The target is a baseplate J/gp47 family protein from Gammaproteobacteria, possibly a single domain of it, and the binder is a 64-residue minibinder.

Target sequence: VPELLESDDSLRERARMAWEGLSTAGPGNSDIVRAGAADGGVGDGSAVSPSPAVVVVTVQAAQGNGSAPTDLLAIVDAYLNDADRRPVADRLTVQSAQVLEYRVDATLYLATIGPESEPILDAARARLTAYVHQRRRLGMEVSESAVHAALHVEGVRKVTLSNWSDIAATPAQAPYCTGITLTLGDE

Starting binder sequence: GSILINIKEDEDDPDRVEMSMLAEKIDKDGEEVEKELEASVPKKDRLMMLAEMLRIGMEFLNSN

Backbone model:
Amino acid sequence: VPELLESDDSLRERARMAWEGLSTAGPGNSDIVRAGAADGGVGDGSAVSPSPAVVVVTVQAAQGNGSAPTDLLAIVDAYLNDADRRPVADRLTVQSAQVLEYRVDATLYLATIGPESEPILDAARARLTAYVHQRRRLGMEVSESAVHAALHVEGVRKVTLSNWSDIAATPAQAPYCTGITLTLGDE
Amino acid sequence: GSILINIKEDEDDPDRVEMSMLAEKIDKDGEEVEKELEASVPKKDRLMMLAEMLRIGMEFLNSN
């Protein structure tokens, strides 16, 4: 287990101090706080620092395919560049996640075909659905081997994927699965 | 280096979120080092916590 450099309590104290500074800055801060509390807010965030004085922040929206709309980006920008807060960097820019859309089109070959075929397909679909949902975050990988592992539930003998290329998202990118098609193979 | 911050709704309390940060870099000796943070905060504070986690993560990335 890697050593934690800062405890949860220390983080909460630092967050509380930053929040209190925003509150004591007067009524102007209420616009930022209210906008920040709106539905459809931030689902994920990342940052890359190309130099010590510069940071590029990427925002993935919690809703939709993860692309962050302009008004969400403005809210995050105002929070991070607020003059009443300790600056994150001399130059900070905020951008939307780039969405890497993909499909999973797979053929499943079962050990035996019979009345149990449908429950096996349902189990494979459920497990794959959970897997692709977990990978809807910045910087995530969706690899052929992981997709195979997800689909290889009890009763599955072999899986083949059609038109598959691994997804290797950068911190500025997030995978988004647009569809799953599972077909029962005949041999 | 990089910083990834995940925000997940609390299953038991719809007014709270679970947030985590993972900051990773290669130090001057070529070793991979990381810093992790986890926090449960009120949902209304998620942008403030995002900003603070980014500040902590950037301090880590710029250390050494």

Every structure, contact and ranking below was computed by a structure prediction model; nothing was measured in the lab, so whether any of these designs really binds is unknown.

The first design made the edit E59L in helix 1 of the starting binder. It scored level with its parent, so the starting binder stayed the running best. E59 had formed salt bridges with the target's R14 and R86. The leucine could not replace them and settled into no lasting contact, and binder K35 also lost its packing against the target's L5. Since the score held, the two salt bridges were probably contributing little to predicted binding in this pose.

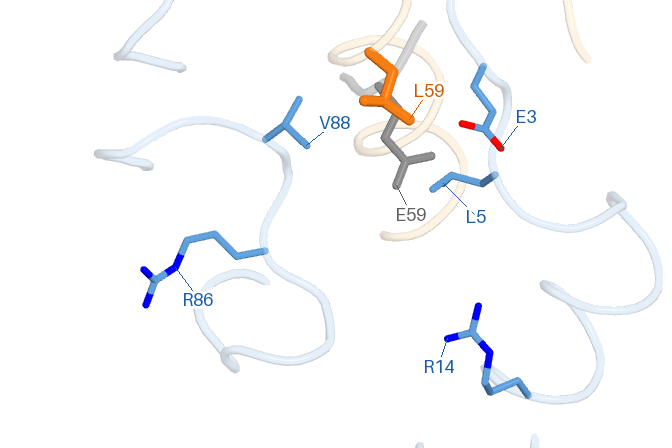
Close-up of E59L, with the old side chain in gray, the new one in orange, and the target's E3, L5, R14, R86 and V88 in blue. These views use one predicted model apiece and draw its polar contacts as dashes; some don't hold up in repeat predictions, and the text doesn't count them.

Next came R55Q, also in helix 1 and also on the starting binder. The calculation neither favored nor disfavored it, and it was not carried forward. R55 had lain against the target's R85, R86 and V88, with its side chain hydrogen-bonded to the backbone of R86, although its positive charge sat close to that of R85. Q55 kept the hydrogen bond and the packing on R86 but lost the rest. A plausible reading is that removing the like charge near R85 offset the smaller contact area.

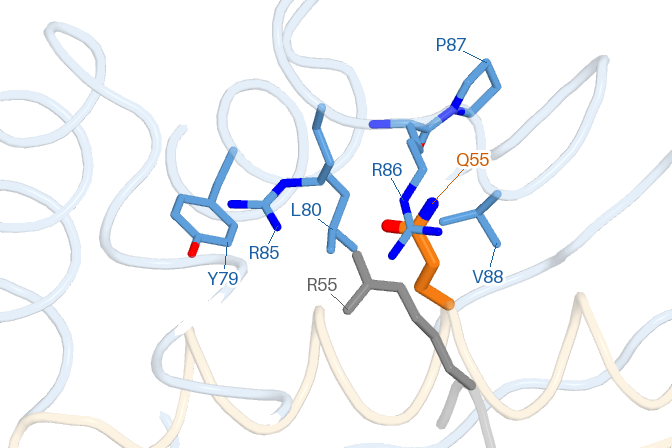
Close-up of R55Q with the target's Y79, L80, R85, R86, P87 and V88.

The third design placed K35L in strand 3 of the starting binder. Predicted affinity was essentially unchanged, and the running best stayed the same. K35 had packed on the target's L5, whereas L35 made no lasting contact. The binder also shifted in its site: I5 now packed on the target's G45, I7 paired backbone to backbone with G43, and M49 reached W19, while E52 lost its salt bridge with R14. These gains and losses may simply have balanced, with position 35 itself mattering little.

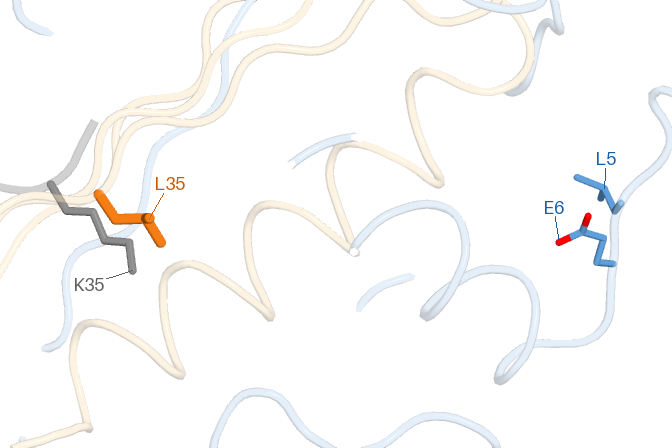
Close-up of K35L with the target's L5 and E6.

I3Q, in strand 1 of the starting binder, was the edit in the fourth design. It was superior by the score and became the running best, so Q3 was carried forward. Position 3 itself hardly changed: isoleucine and glutamine alike paired backbone to backbone with the target's A47 and packed against it. The differences lay elsewhere, after a shift in pose. Binder L47 gained packing on the target's L72 and I75, and L54 gained S46, while K35 lost L5, E52 lost its salt bridge with R14, and R55 lost its packing on R86. The added apolar contacts in helix 1 may account for the gain, but the contacts at position 3 do not explain it.

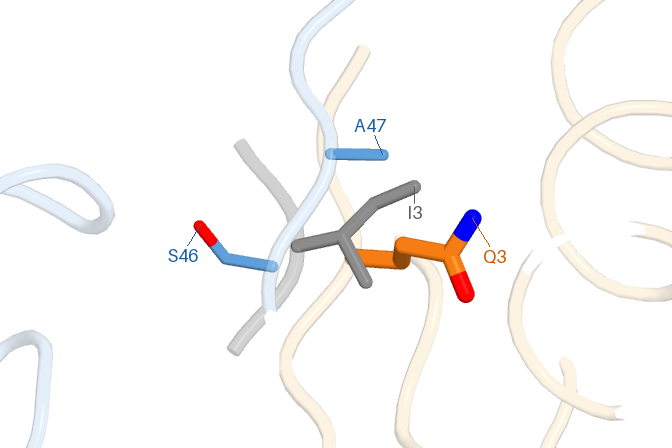
Close-up of I3Q with the target's S46 and A47.

The fifth design returned to position 59, this time with E59N on the I3Q binder. It scored far below the running best and was dropped. In this background E59 no longer had a lasting contact with the target, yet with N59 the model could not settle on a reliable docked arrangement. The contacts do not explain so large a drop, particularly as leucine had been tolerated here in the starting binder.

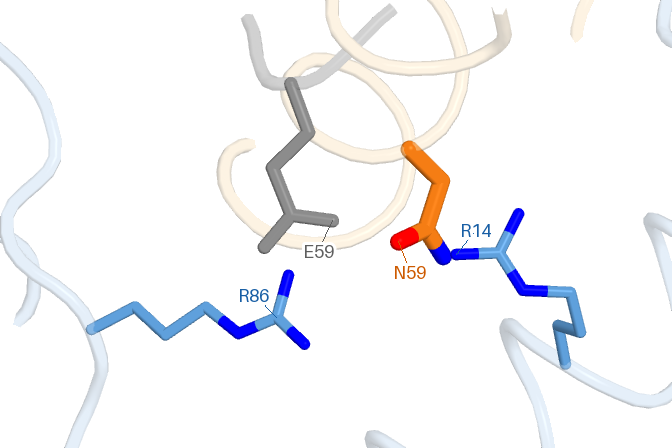
Close-up of E59N, laid onto the earlier design's pose, with the target's R14 and R86.

In the sixth design the edit was L4F, in strand 1. The calculation favored it by a large margin, and F4 joined Q3 in the running best. L4 had packed only on the target's L138. F4 still covered L138 and also lay against S46, G139 and P171. Elsewhere, E52 gained packing on Y79, while L54 gave up S46 and L80. The likely reason is size: the larger aromatic ring covers more of this mostly apolar patch than leucine can.

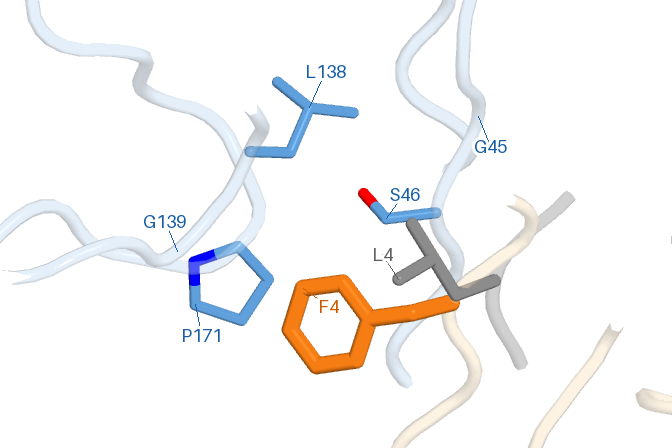
Close-up of L4F with the target's G45, S46, L138, G139 and P171.

L50V followed, in the middle of helix 1. It was predicted to diminish binding severely, and the running best kept L50. That leucine had only grazed the target, near V42, G43, D44, G45 and V76. Once it was shortened to valine, no trustworthy pose emerged. Valine is also apolar but smaller, so lost bulk may be the problem, though such light contacts would not have foretold an effect of this size.

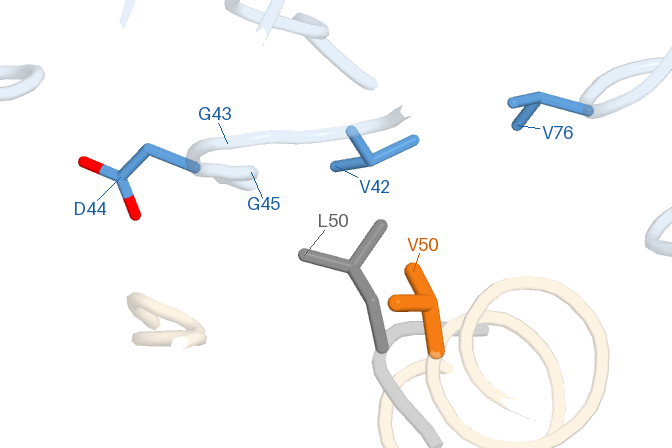
Close-up of L50V with the target's V42, G43, D44, G45 and V76.

The eighth design carried S40Y in strand 3. It was inferior by the score, and S40 was retained. The backbone of S40 had hydrogen-bonded to the target's R12; Y40 lost that bond and its ring found no stable partner. The pose moved as well. V41 and M49 gained packing on the target's W19 and M48 gained L22, but M49 lost L11, and E52 lost both its packing on A15 and its hydrogen bond to Y79. The bulk of tyrosine probably does not suit this spot.

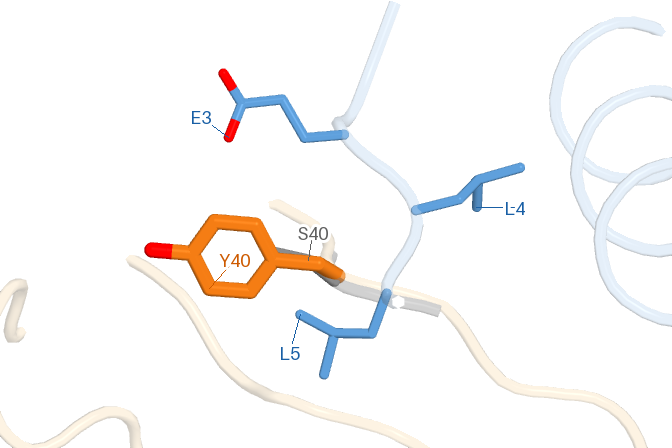
Close-up of S40Y, with the old binder laid onto the new pose and the target's E3, L4 and L5.

M58I, toward the end of helix 1, was the ninth edit. Predicted affinity increased, and I58 was carried forward with Q3 and F4. M58 had packed on the target's A47, V55, V57, L80 and V88. I58 kept A47, V55 and V88 but no longer touched V57 or L80. Both side chains are apolar, which suits a surface of alanine and valines. Why the one with fewer contacts ranked higher is not evident from the contacts.

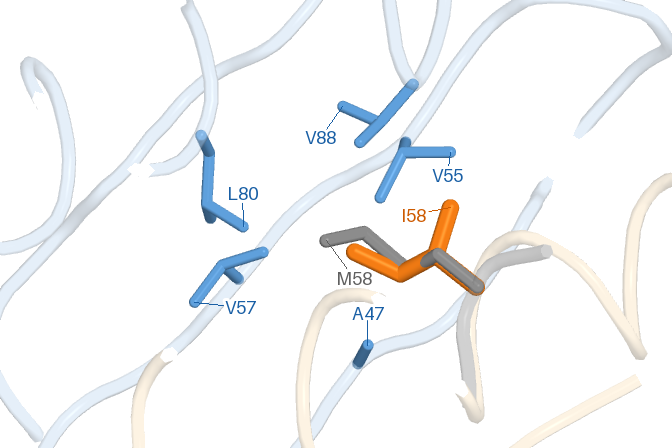
Close-up of M58I with the target's A47, V55, V57, L80 and V88.

The tenth design changed strand 1 with I7R. It was strongly disfavored by the calculation, so I7 remained. I7 had packed on the target's G43, and its backbone had hydrogen-bonded to D44 and R137. With R7 the model gave no dependable docking. A long, charged side chain is a poor stand-in for an apolar one here, and the positive charge of the target's R137 nearby may have added to the difficulty.

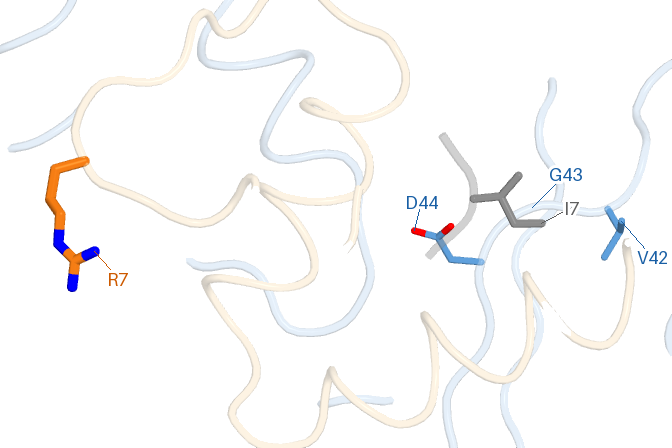
Close-up of I7R, laid onto the earlier design's pose, with the target's V42, G43 and D44.

A51K put a lysine in the middle of helix 1. This design scored far below the running best, and A51 stayed. The small alanine had packed on the target's Y79. K51 made more contacts of its own, packing on Y79, L80 and V88, with its side chain hydrogen-bonded to the backbone of Y79. But the pose shifted, and strand 1 paid for it: G1 lost its backbone pairing with S49, and N6 lost both its hydrogen bond to D44 and its packing there. I7 gained V42 and a backbone pairing with G43, and N6 gained packing on R137. The larger side chain may have pushed the binder out of its better position.

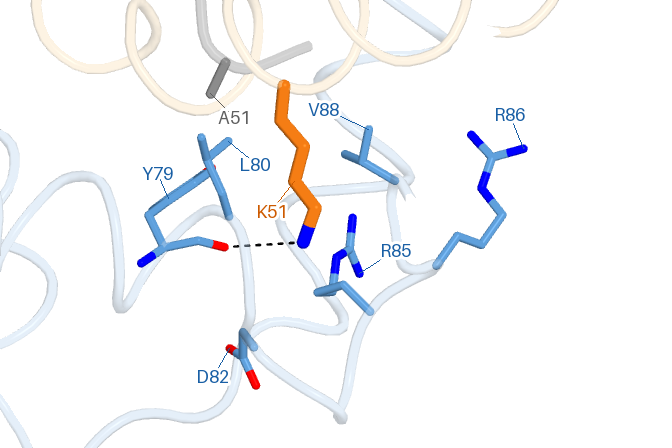
Close-up of A51K with the target's Y79, L80, D82, R85, R86 and V88.

Design twelve tested A39W in strand 3. It ranked on a par with the running best, which kept A39. The alanine had only brushed the target's D8, while W39 packed on both D8 and L11, and M48 gained packing on A15. The large aromatic ring added contact without adding predicted affinity, which suggests that this edge of the site offers little to gain.

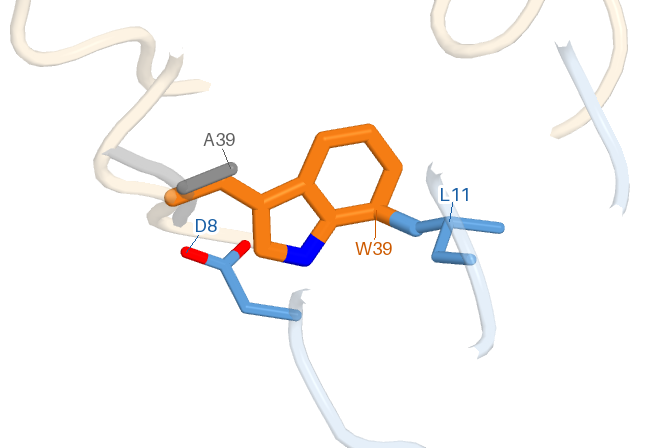
Close-up of A39W with the target's D8 and L11.

In the thirteenth design, K44M altered the loop just before helix 1. Predicted affinity decreased sharply, and K44 was kept. K44 sat close to the target's R16, a meeting of like charges that might have been expected to cost something. Yet with the uncharged methionine in its place, the model no longer produced a convincing complex. The contacts give no reason for this.

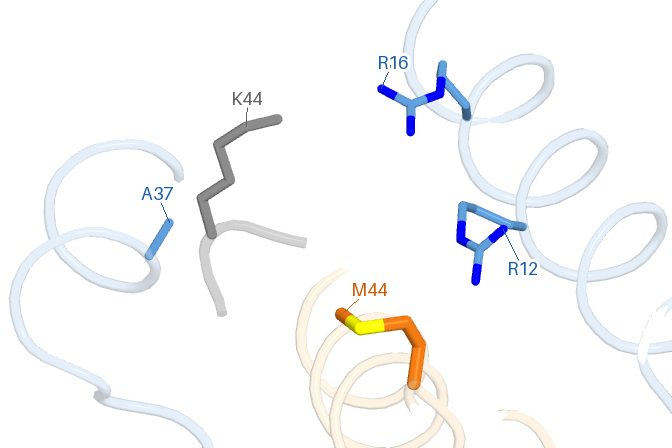
Close-up of K44M, laid onto the earlier design's pose, with the target's R12, R16 and A37.

S40D revisited strand 3 with a smaller side chain than tyrosine. It scored neither clearly above nor clearly below the running best, and S40 remained in place. The backbone hydrogen bond moved from the target's R12 to D8, and M48 gained packing on A15. Aspartate is much closer to serine in size than tyrosine is, which may be why it was tolerated.

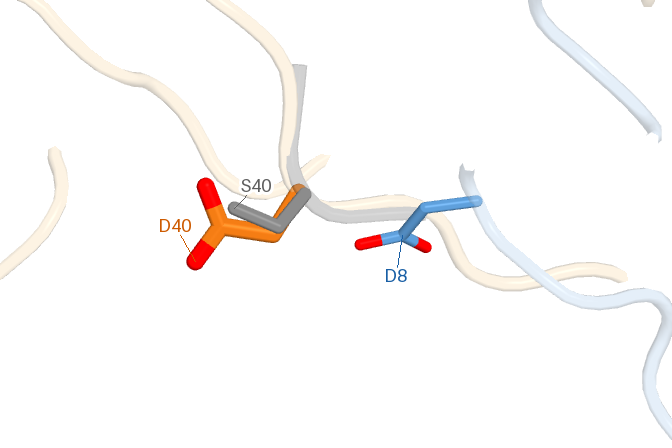
Close-up of S40D with the target's D8.

The fifteenth design was A39E, again on the binder carrying Q3, F4 and I58. By the score it matched the running best and did not replace it. E39 packed on the target's D8 and L11, as W39 had, but brought its negative charge close to that of D8. Elsewhere, binder R46 gained a salt bridge with the target's D39, L47 gained W19, and M48 gained A15. Repulsion from D8 may have cancelled some of these gains.

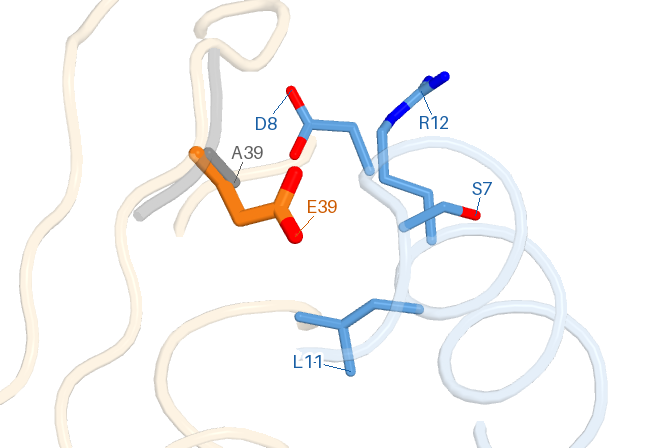
Close-up of A39E with the target's S7, D8, L11 and R12.

The overall best was therefore the ninth design, which combines I3Q+L4F+M58I and scored far above the starting binder.

Final binder sequence: GSQFINIKEDEDDPDRVEMSMLAEKIDKDGEEVEKELEASVPKKDRLMMLAEMLRIGIEFLNSN

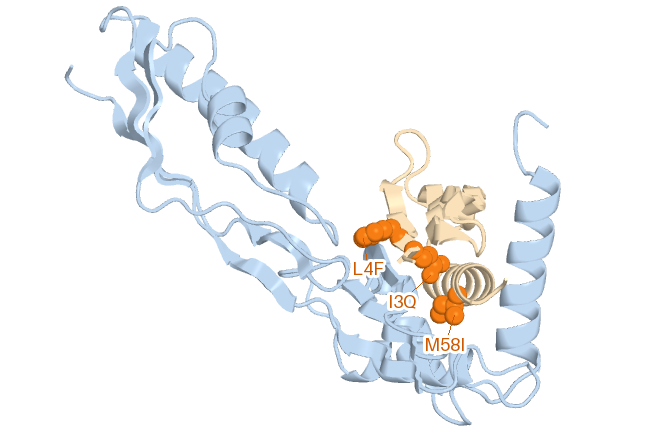
The whole final complex, with the target in pale blue, the binder in pale orange, and the side chains that differ from the start as orange spheres.

The predictions favor a binder that meets this target with two elements: a first strand running along the target's G43 to S49, and an apolar face on helix 1. In the strand, backbone pairing by G1, Q3 and I5 sets the register. Position 3 favored polar glutamine over isoleucine, position 4 a large aromatic that can cover S46, L138, G139 and P171, and position 7 an apolar side chain rather than arginine.

Along the helix, L47, M48, M49, L54 and I58 meet apolar parts of the target. At position 58 isoleucine was preferred to methionine, and leucine at position 50 should keep its full size. Position 51 is best left small, since lysine there made more contacts and still ranked far lower. E52 pairs with the target's R14 and R85 in the final model, a sensible use of negative charge that was never tested directly.

Other positions call for caution or allow freedom. K44 is worth keeping, though the reason is unclear. Position 40 accepted serine or aspartate but not bulky tyrosine. Position 39 took alanine, tryptophan or glutamate with no clear difference. In the starting binder, R55Q, K35L and E59L also changed little, but asparagine at 59 did badly in the later background, so that position is not freely variable. Overall, the predictions favor filling apolar patches without disturbing the strand, and they warn against judging an edit by its number of contacts alone.